# Recognition of a YbaB/EbfC protein by an antibody Fv

Target, a YbaB/EbfC family nucleoid-associated protein from Micrococcales: MADIFQSPEEAQAQIDQFREMAQKRGAAAERAVARMEEFSVEAWSTRREVRVALDSKGLVADLEFAEWAPTESPMTLSRAVQKAHDDALRKWKEGMDTIADEEYADAEELRVATKAAVQEAMPVDLDDEESE

Starting Fv: VH: QVQLQQSDAELVKPGASVKISCKASGYPFVFEIIHWVKQKPEQGLEWIGYIILDNGRTKYNEKFKGKATLTADKSSSTAYMQLNSLTSEDSAVYFCKMLGPFYWGQGTTLTVSS VL: DIVMTQSQKFMSTSLGNRVSVTCKASQNIKNKLAWFQQKPGQSPKTLIYSASSRASGVPDRFTGSGSGTDFTLTINNVQSEDLAEYFCQQYYKLPYTFGGGTKLEIK

A model of the two together, with the target as the first chain:
Amino acid sequence: MADIFQSPEEAQAQIDQFREMAQKRGAAAERAVARMEEFSVEAWSTRREVRVALDSKGLVADLEFAEWAPTESPMTLSRAVQKAHDDALRKWKEGMDTIADEEYADAEELRVATKAAVQEAMPVDLDDEESE
Amino acid sequence: QVQLQQSDAELVKPGASVKISCKASGYPFVFEIIHWVKQKPEQGLEWIGYIILDNGRTKYNEKFKGKATLTADKSSSTAYMQLNSLTSEDSAVYFCKMLGPFYWGQGTTLTVSS
Amino acid sequence: DIVMTQSQKFMSTSLGNRVSVTCKASQNIKNKLAWFQQKPGQSPKTLIYSASSRASGVPDRFTGSGSGTDFTLTINNVQSEDLAEYFCQQYYKLPYTFGGGTKLEIK
Repeated sequence: MADIFQSPEEAQAQIDQFREMAQKRGAAAERAVARMEEFSVEAWSTRREVRVALDSKGLVADLEFAEWAPTESPMTLSRAVQKAHDDALRKWKEGMDTIADEEYADAEELRVATKAAVQEAMPVDLDDEESE
Repeated sequence: QVQLQQSDAELVKPGASVKISCKASGYPFVFEIIHWVKQKPEQGLEWIGYIILDNGRTKYNEKFKGKATLTADKSSSTAYMQLNSLTSEDSAVYFCKMLGPFYWGQGTTLTVSS
Repeated sequence: DIVMTQSQKFMSTSLGNRVSVTCKASQNIKNKLAWFQQKPGQSPKTLIYSASSRASGVPDRFTGSGSGTDFTLTINNVQSEDLAEYFCQQYYKLPYTFGGGTKLEIK
């Protein structure tokens, strides 16, 4: 019993606003999931020895070595793969966070929940680029 | 509408194992991640770990490694927590939760009694 | 592990009053702090996330403030339904950890 001064017109407007907001949240979630499921990224190592591509789940979908890469030592190639993979993961997280920011611009709880889930899904901790 | 439905209360004997379930419905996100929390009176709340239903990947609080095992069935959107070698210290209410800080299951009371 | 401390285990107040529940983190957790309300026999309900943002359906008499290590949940115009226990939780770094709780009693 919080508001005894509410008119019938004000009560109906609140119901209509609530219904519209619920519909918009559902549509935003459908768009966000669709964009995330189609999302992929790639990154090259610093000297472009190797390209790492990630799928929508952040798993490695492809590795591509430059034709000249076999002239490098195994240690150099290993570091190049690690670097490309880390950069791809950073792009993946940034892309997922961007989708959440764009599709959930008017739905802060969904945006926060989605970014938390993206962070938890990261296979490694890439540290502290987390926005609030 | 997101809902988390947990399995019923359990009364078990020391030394036994138990498996608690948590079914998610109305899930609107690309990742289904279920967290588990233990609550004892006077000892508060402890985070046990999480599981990503999509690929089965888990993270555990070190205090619960060996005690709890998290599994999942993606096709039914159900997460499971098995507790082994039960003692009276495992008597608690166990919650599942998801979607960051927002959604809690109703809790499953576990009583370990001889 | 990040220790979350709620120094007040019990608080007592009257209807209409203002109360503040405090929570301290053992290290900087930025704004990754949530407040929960738990009534006897019920599961926790989220009040505040990101230190100061109210969850959907939470009355505006609940406010969260603070950042870094010191956080406060303020309840203005306390109502009888606010009889509950209040917990903070950090979700900055694994393992996630909870404060010990503060039980609010209404005279």

The site is mostly helical. Nonpolar residues from L110 to A121 lie among acidic E108, E109 and E120, with M36, W92 and the loop residue K57 nearby. Target residues carry no prefix, while H: and L: mark the antibody's heavy and light chains, each numbered sequentially. All structures and binding effects here come from computation, not experiment.

## Step 1: L:K30→H

L:K30, in CDR-L1, grazes D128 and E132 in the target's acidic tail. With histidine, predicted affinity is about the same. The new ring only brushes E130, suggesting that the lysine's charge contributes little. The starting design is kept.

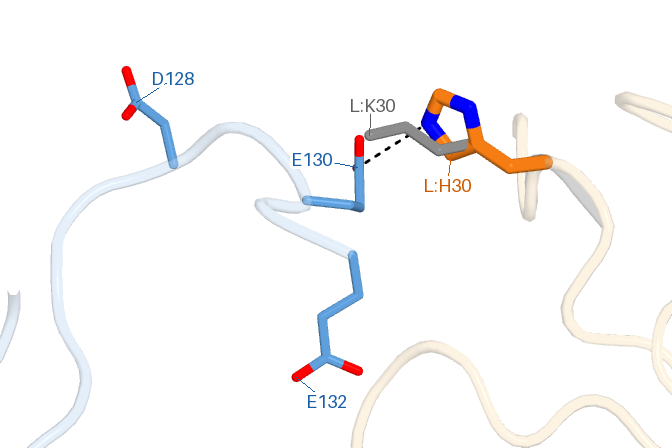
L:K30→H near D128, E130 and E132, with the old side chain gray, the new one orange and target residues blue. Dashes in these pictures mark polar contacts in a single prediction; the text goes by what most predictions agree on, which may be fewer bonds.

## Step 2: L:K30→R + L:N31→Q

The same lysine changes along with L:N31, which lightly touches E132. The pair performs much like the start in silico and is set aside. Arginine skims E129 and E130, and glutamine finds no stable partner, so the tail appears to offer little grip.

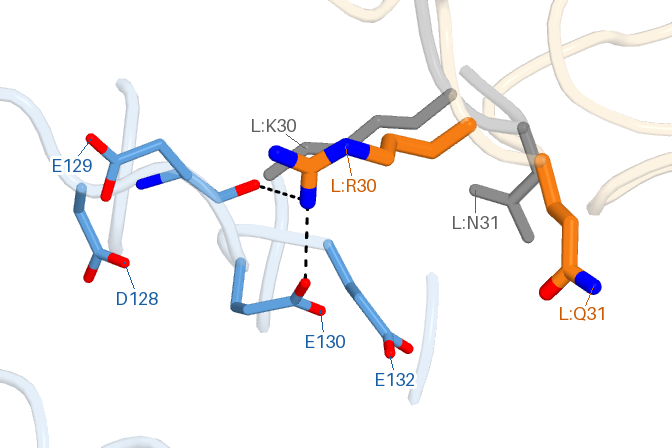
L:K30→R + L:N31→Q with D128, E129, E130 and E132.

## Step 3: H:F31→S

H:F31, in CDR-H1, rests against K57, W92 and A121. Serine is expected to reduce affinity sharply and is rejected. The variant cannot be placed reliably on the target, so its contacts are unknown. A small polar group probably cannot fill the space the ring occupies.

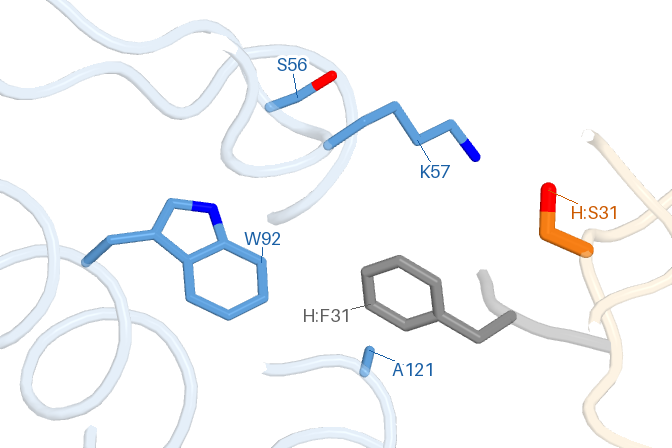
H:F31→S overlaid on the earlier pose, with S56, K57, W92 and A121.

## Step 4: H:R57→N

From CDR-H2, H:R57 hydrogen-bonds to the backbone of E120, A121 and M122. Predicted affinity is lower with asparagine, so arginine stays. Asparagine makes no lasting contact and is likely too short to reach the carbonyls exposed where the helix ends.

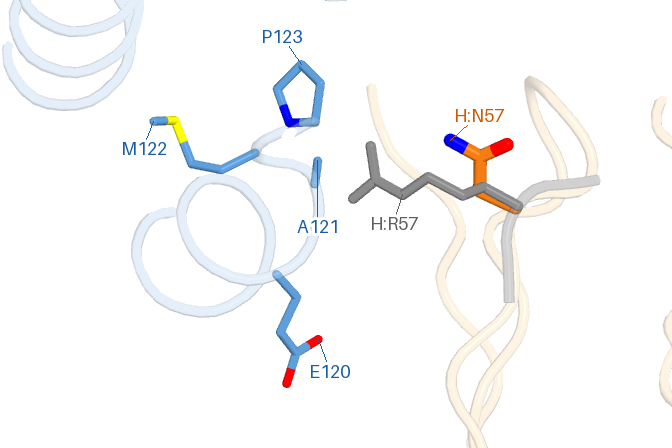
H:R57→N with E120, A121, M122 and P123.

## Step 5: H:P28→L

H:P28, in CDR-H1, makes glancing contact with A29, V33 and Y104. Leucine leaves predicted affinity essentially unchanged and is not adopted. It does settle against A29, E30 and V33, but that packing may merely offset the loss of proline's rigidity.

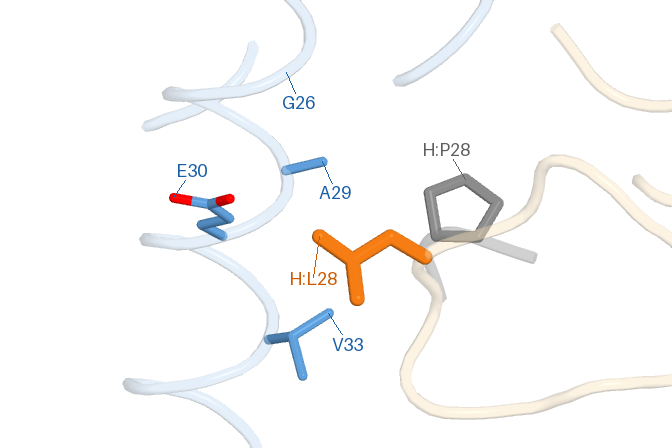
H:P28→L with G26, A29, E30 and V33.

## Step 6: H:Y103→F + L:Y96→W

H:Y103, in CDR-H3, has no persistent target contact, while L:Y96, in CDR-L3, hydrogen-bonds to E120. Together the substitutions are expected to hurt, and both are dropped.

H:F103 remains unengaged, and L:W96 only grazes E120. H:Y50 stops packing against E120, although H:H35 gains packing there and H:I33 reaches A121. The lost hydrogen bond is a plausible cause, but this step cannot separate the substitutions.

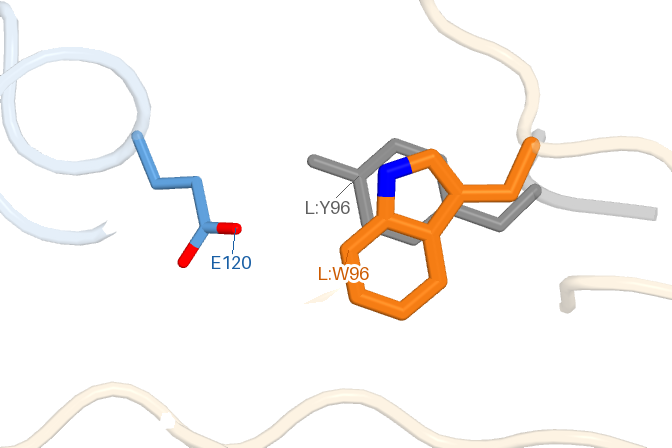
L:Y96→W with E120.

## Step 7: L:Y49→W

The framework residue L:Y49 hydrogen-bonds to E108 and lies against E108, E109 and V112. The tryptophan variant underperforms in silico and is discarded. Its ring keeps the packing but loses the hydrogen bond. H:L99 also leaves A113 and H:F102 leaves V112, while L:K30 gains contact with E132. The bulkier ring may both forfeit a polar anchor and disturb CDR-H3.

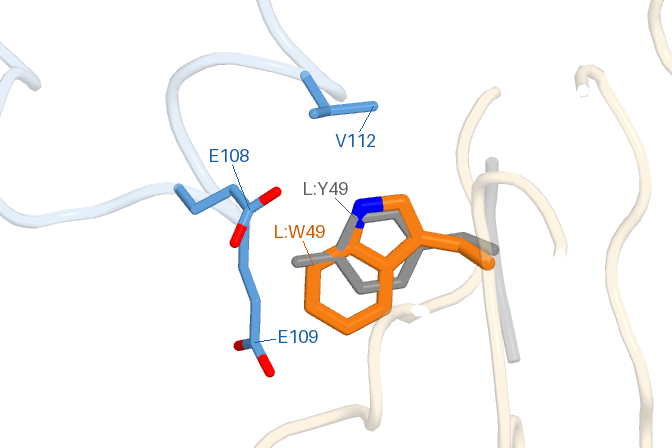
L:Y49→W with E108, E109 and V112.

## Step 8: H:Y50→W + L:Y49→K

H:Y50, in CDR-H2, packs against E120 and bonds to its backbone, while L:Y49 engages E108, E109 and V112. Predicted affinity is far lower after the double substitution, so both tyrosines remain. No dependable model of the complex emerges. Disturbing both acidic patches at once could explain the loss, though neither substitution can be singled out.

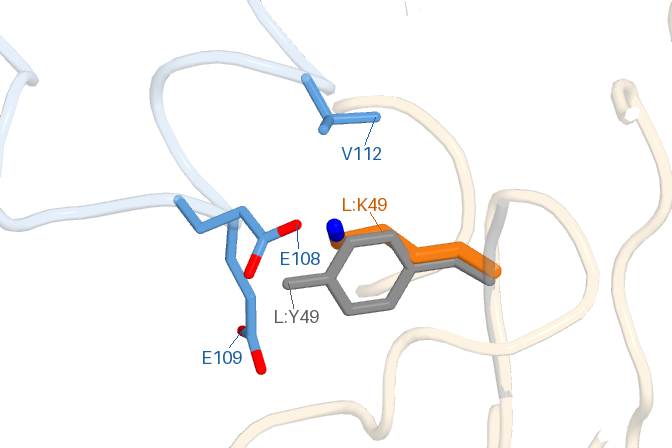
L:Y49→K overlaid on the earlier pose, with E108, E109 and V112.

## Step 9: L:Y92→F

L:Y92, in CDR-L3, just reaches D128. Removing its hydroxyl is expected neither to help nor to hurt, and tyrosine is retained. Phenylalanine holds no stable contact, again suggesting that the tail matters little.

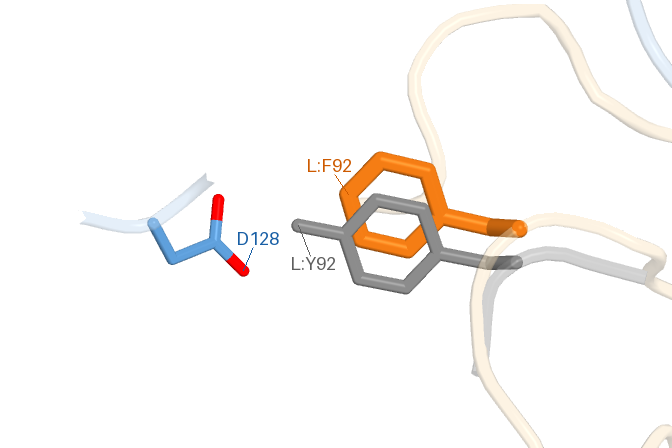
L:Y92→F with D128.

## Step 10: H:L99→P

H:L99, in CDR-H3, sits against A113. Proline is expected to enhance affinity, and this variant becomes the best design so far.

The contact moves along the helix to A116 and A117. Elsewhere, H:P28 gains packing against L110, and L:S53 loses its hydrogen bond to E108. A compact ring plausibly suits the flat alanine surface and may also steady the loop.

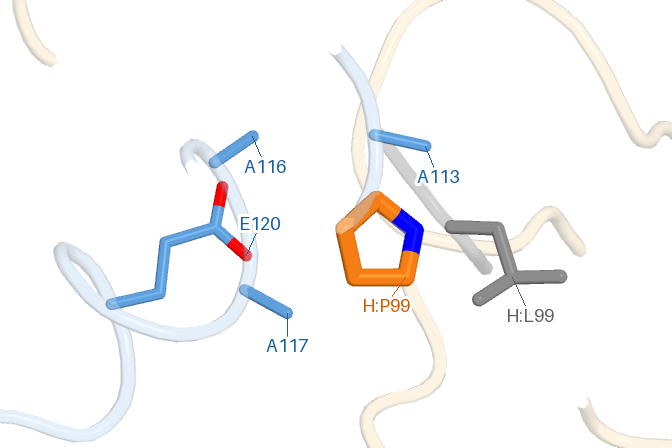
H:L99→P with A113, A116, A117 and E120.

## Step 11: H:I33→F

In the design carrying H:P99, H:I33 of CDR-H1 touches A117 and E120. Phenylalanine is expected to reduce affinity and is not kept. Its ring meets E120 and A121, but H:Y50 and H:R57 lose their bonds to the E120 backbone, and H:Y50 loses its packing there too. The added bulk appears to crowd these neighbors.

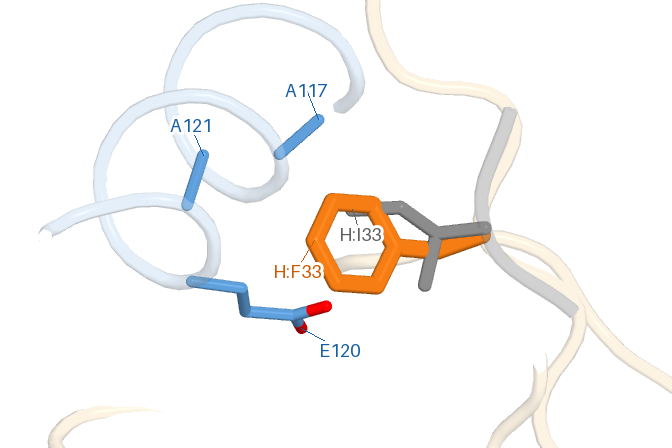
H:I33→F with A117, E120 and A121.

## Step 12: H:F29→L

H:F29, in CDR-H1, now lies against A113 and T114. Leucine roughly matches it in silico, leaving the best design so far unchanged. The same contacts persist, so hydrophobic bulk seems sufficient here without an aromatic ring.

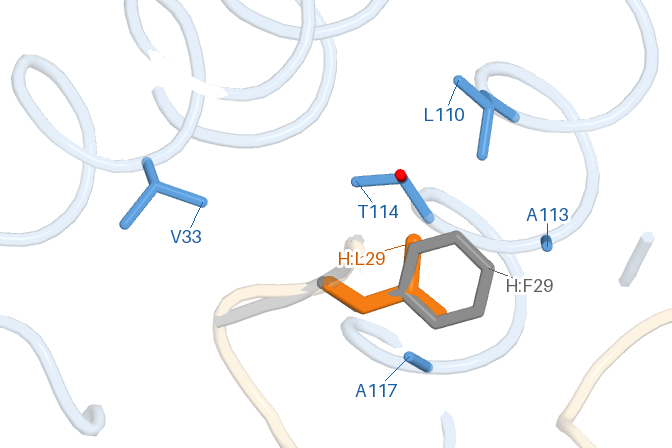
H:F29→L with V33, L110, A113, T114 and A117.

## Step 13: L:N31→D + L:S53→V

L:N31 brushes E132, and L:S53, in CDR-L2, now has no regular partner. The double variant outperforms the best design so far in silico, and both substitutions join H:P99.

Neither new side chain contacts the target consistently. Elsewhere, H:F29 gains packing against L110, and the L:S56 backbone bonds to E108. Contacts at the substituted positions do not explain the gain, which may be indirect and cannot be assigned to either alone.

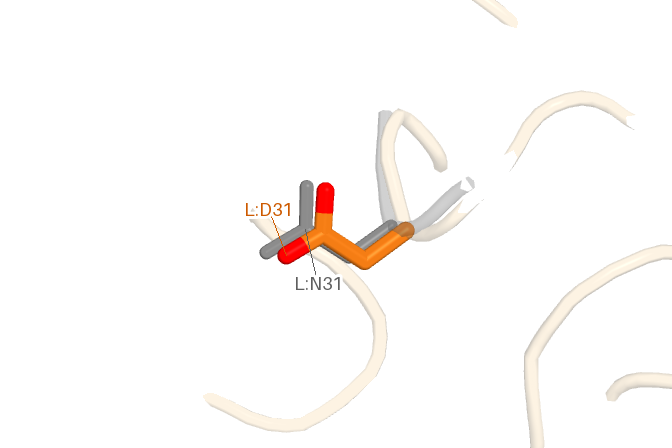
L:N31→D with the old binder overlaid on the new pose and no target residue near enough to draw.

## Step 14: H:V30→F

H:V30, in CDR-H1, contacts M36. Predicted affinity is higher with phenylalanine, which is carried forward.

The ring spreads across V33, M36, E37, S56 and K57. A backbone hydrogen bond to K57, present in the starting design, returns, while H:P101 loses contact with V112. Phenylalanine probably fills room between helix and loop that valine leaves empty.

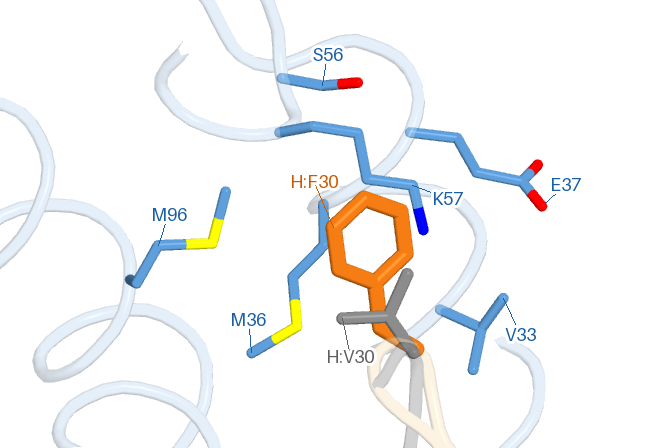
H:V30→F with V33, M36, E37, S56, K57 and M96.

## Step 15: H:Y103→F

By now H:Y103 packs against E109, L110 and A113. Predicted affinity hardly moves with phenylalanine, so tyrosine stays. The ring keeps those contacts, implying a dispensable hydroxyl. This points toward L:Y96→W as the liability in step 6, although the surrounding interface has since changed.

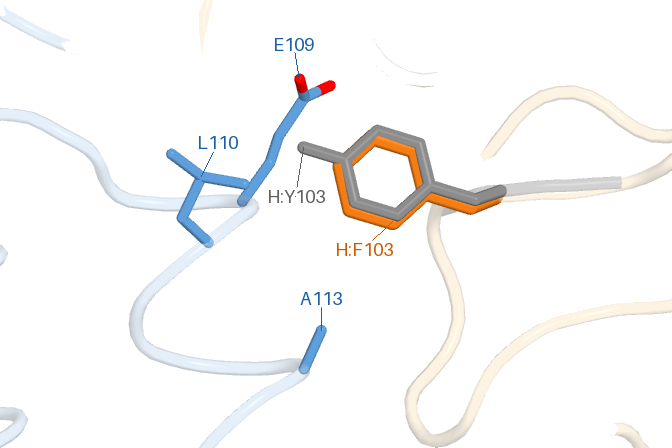
H:Y103→F with E109, L110 and A113.

## What the target favors

The best design overall: VH: QVQLQQSDAELVKPGASVKISCKASGYPFFFEIIHWVKQKPEQGLEWIGYIILDNGRTKYNEKFKGKATLTADKSSSTAYMQLNSLTSEDSAVYFCKMPGPFYWGQGTTLTVSS VL: DIVMTQSQKFMSTSLGNRVSVTCKASQNIKDKLAWFQQKPGQSPKTLIYSASVRASGVPDRFTGSGSGTDFTLTINNVQSEDLAEYFCQQYYKLPYTFGGGTKLEIK

It combines H:V30→F + H:L99→P + L:N31→D + L:S53→V. It far outperforms the start in silico, and its interface is modelled with confidence.

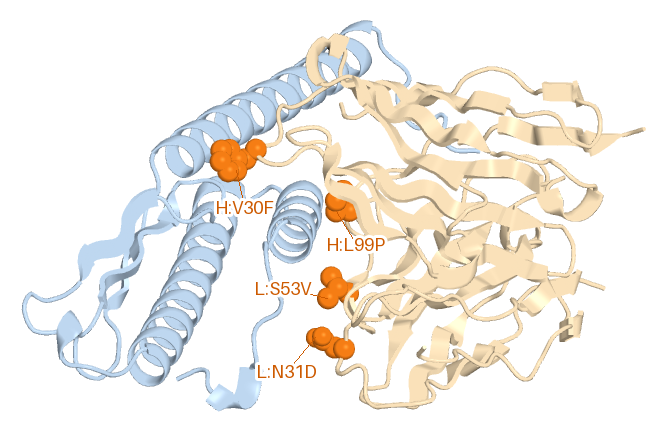
The final complex, with the target pale blue, the binder pale orange and side chains that differ from the start as orange spheres.

The predictions favor nonpolar side chains sized to the local surface. Aromatic rings suit H:30, beside M36, and H:31, beside W92, while compact H:P99 suits A116 and A117. H:29 accepts leucine or phenylalanine, and H:103 accepts tyrosine or phenylalanine. L:D31 and L:V53 are favored as a pair, for unclear reasons.

They also favor keeping the polar anchors: L:Y49 at E108, L:Y96 at E120, and H:Y50 and the long H:R57 at the backbone around E120. The H:H35 bond to E120 and the H:D54 salt bridge to K57 appear in both the starting and final models, but are untested.

The changes to avoid, by these predictions, are small polar replacements for H:F31 or H:R57, extra bulk at H:33, and exchanging the anchoring tyrosines for side chains that lose their hydrogen bonds. Adjusting glancing contacts with the acidic tail is expected to offer little.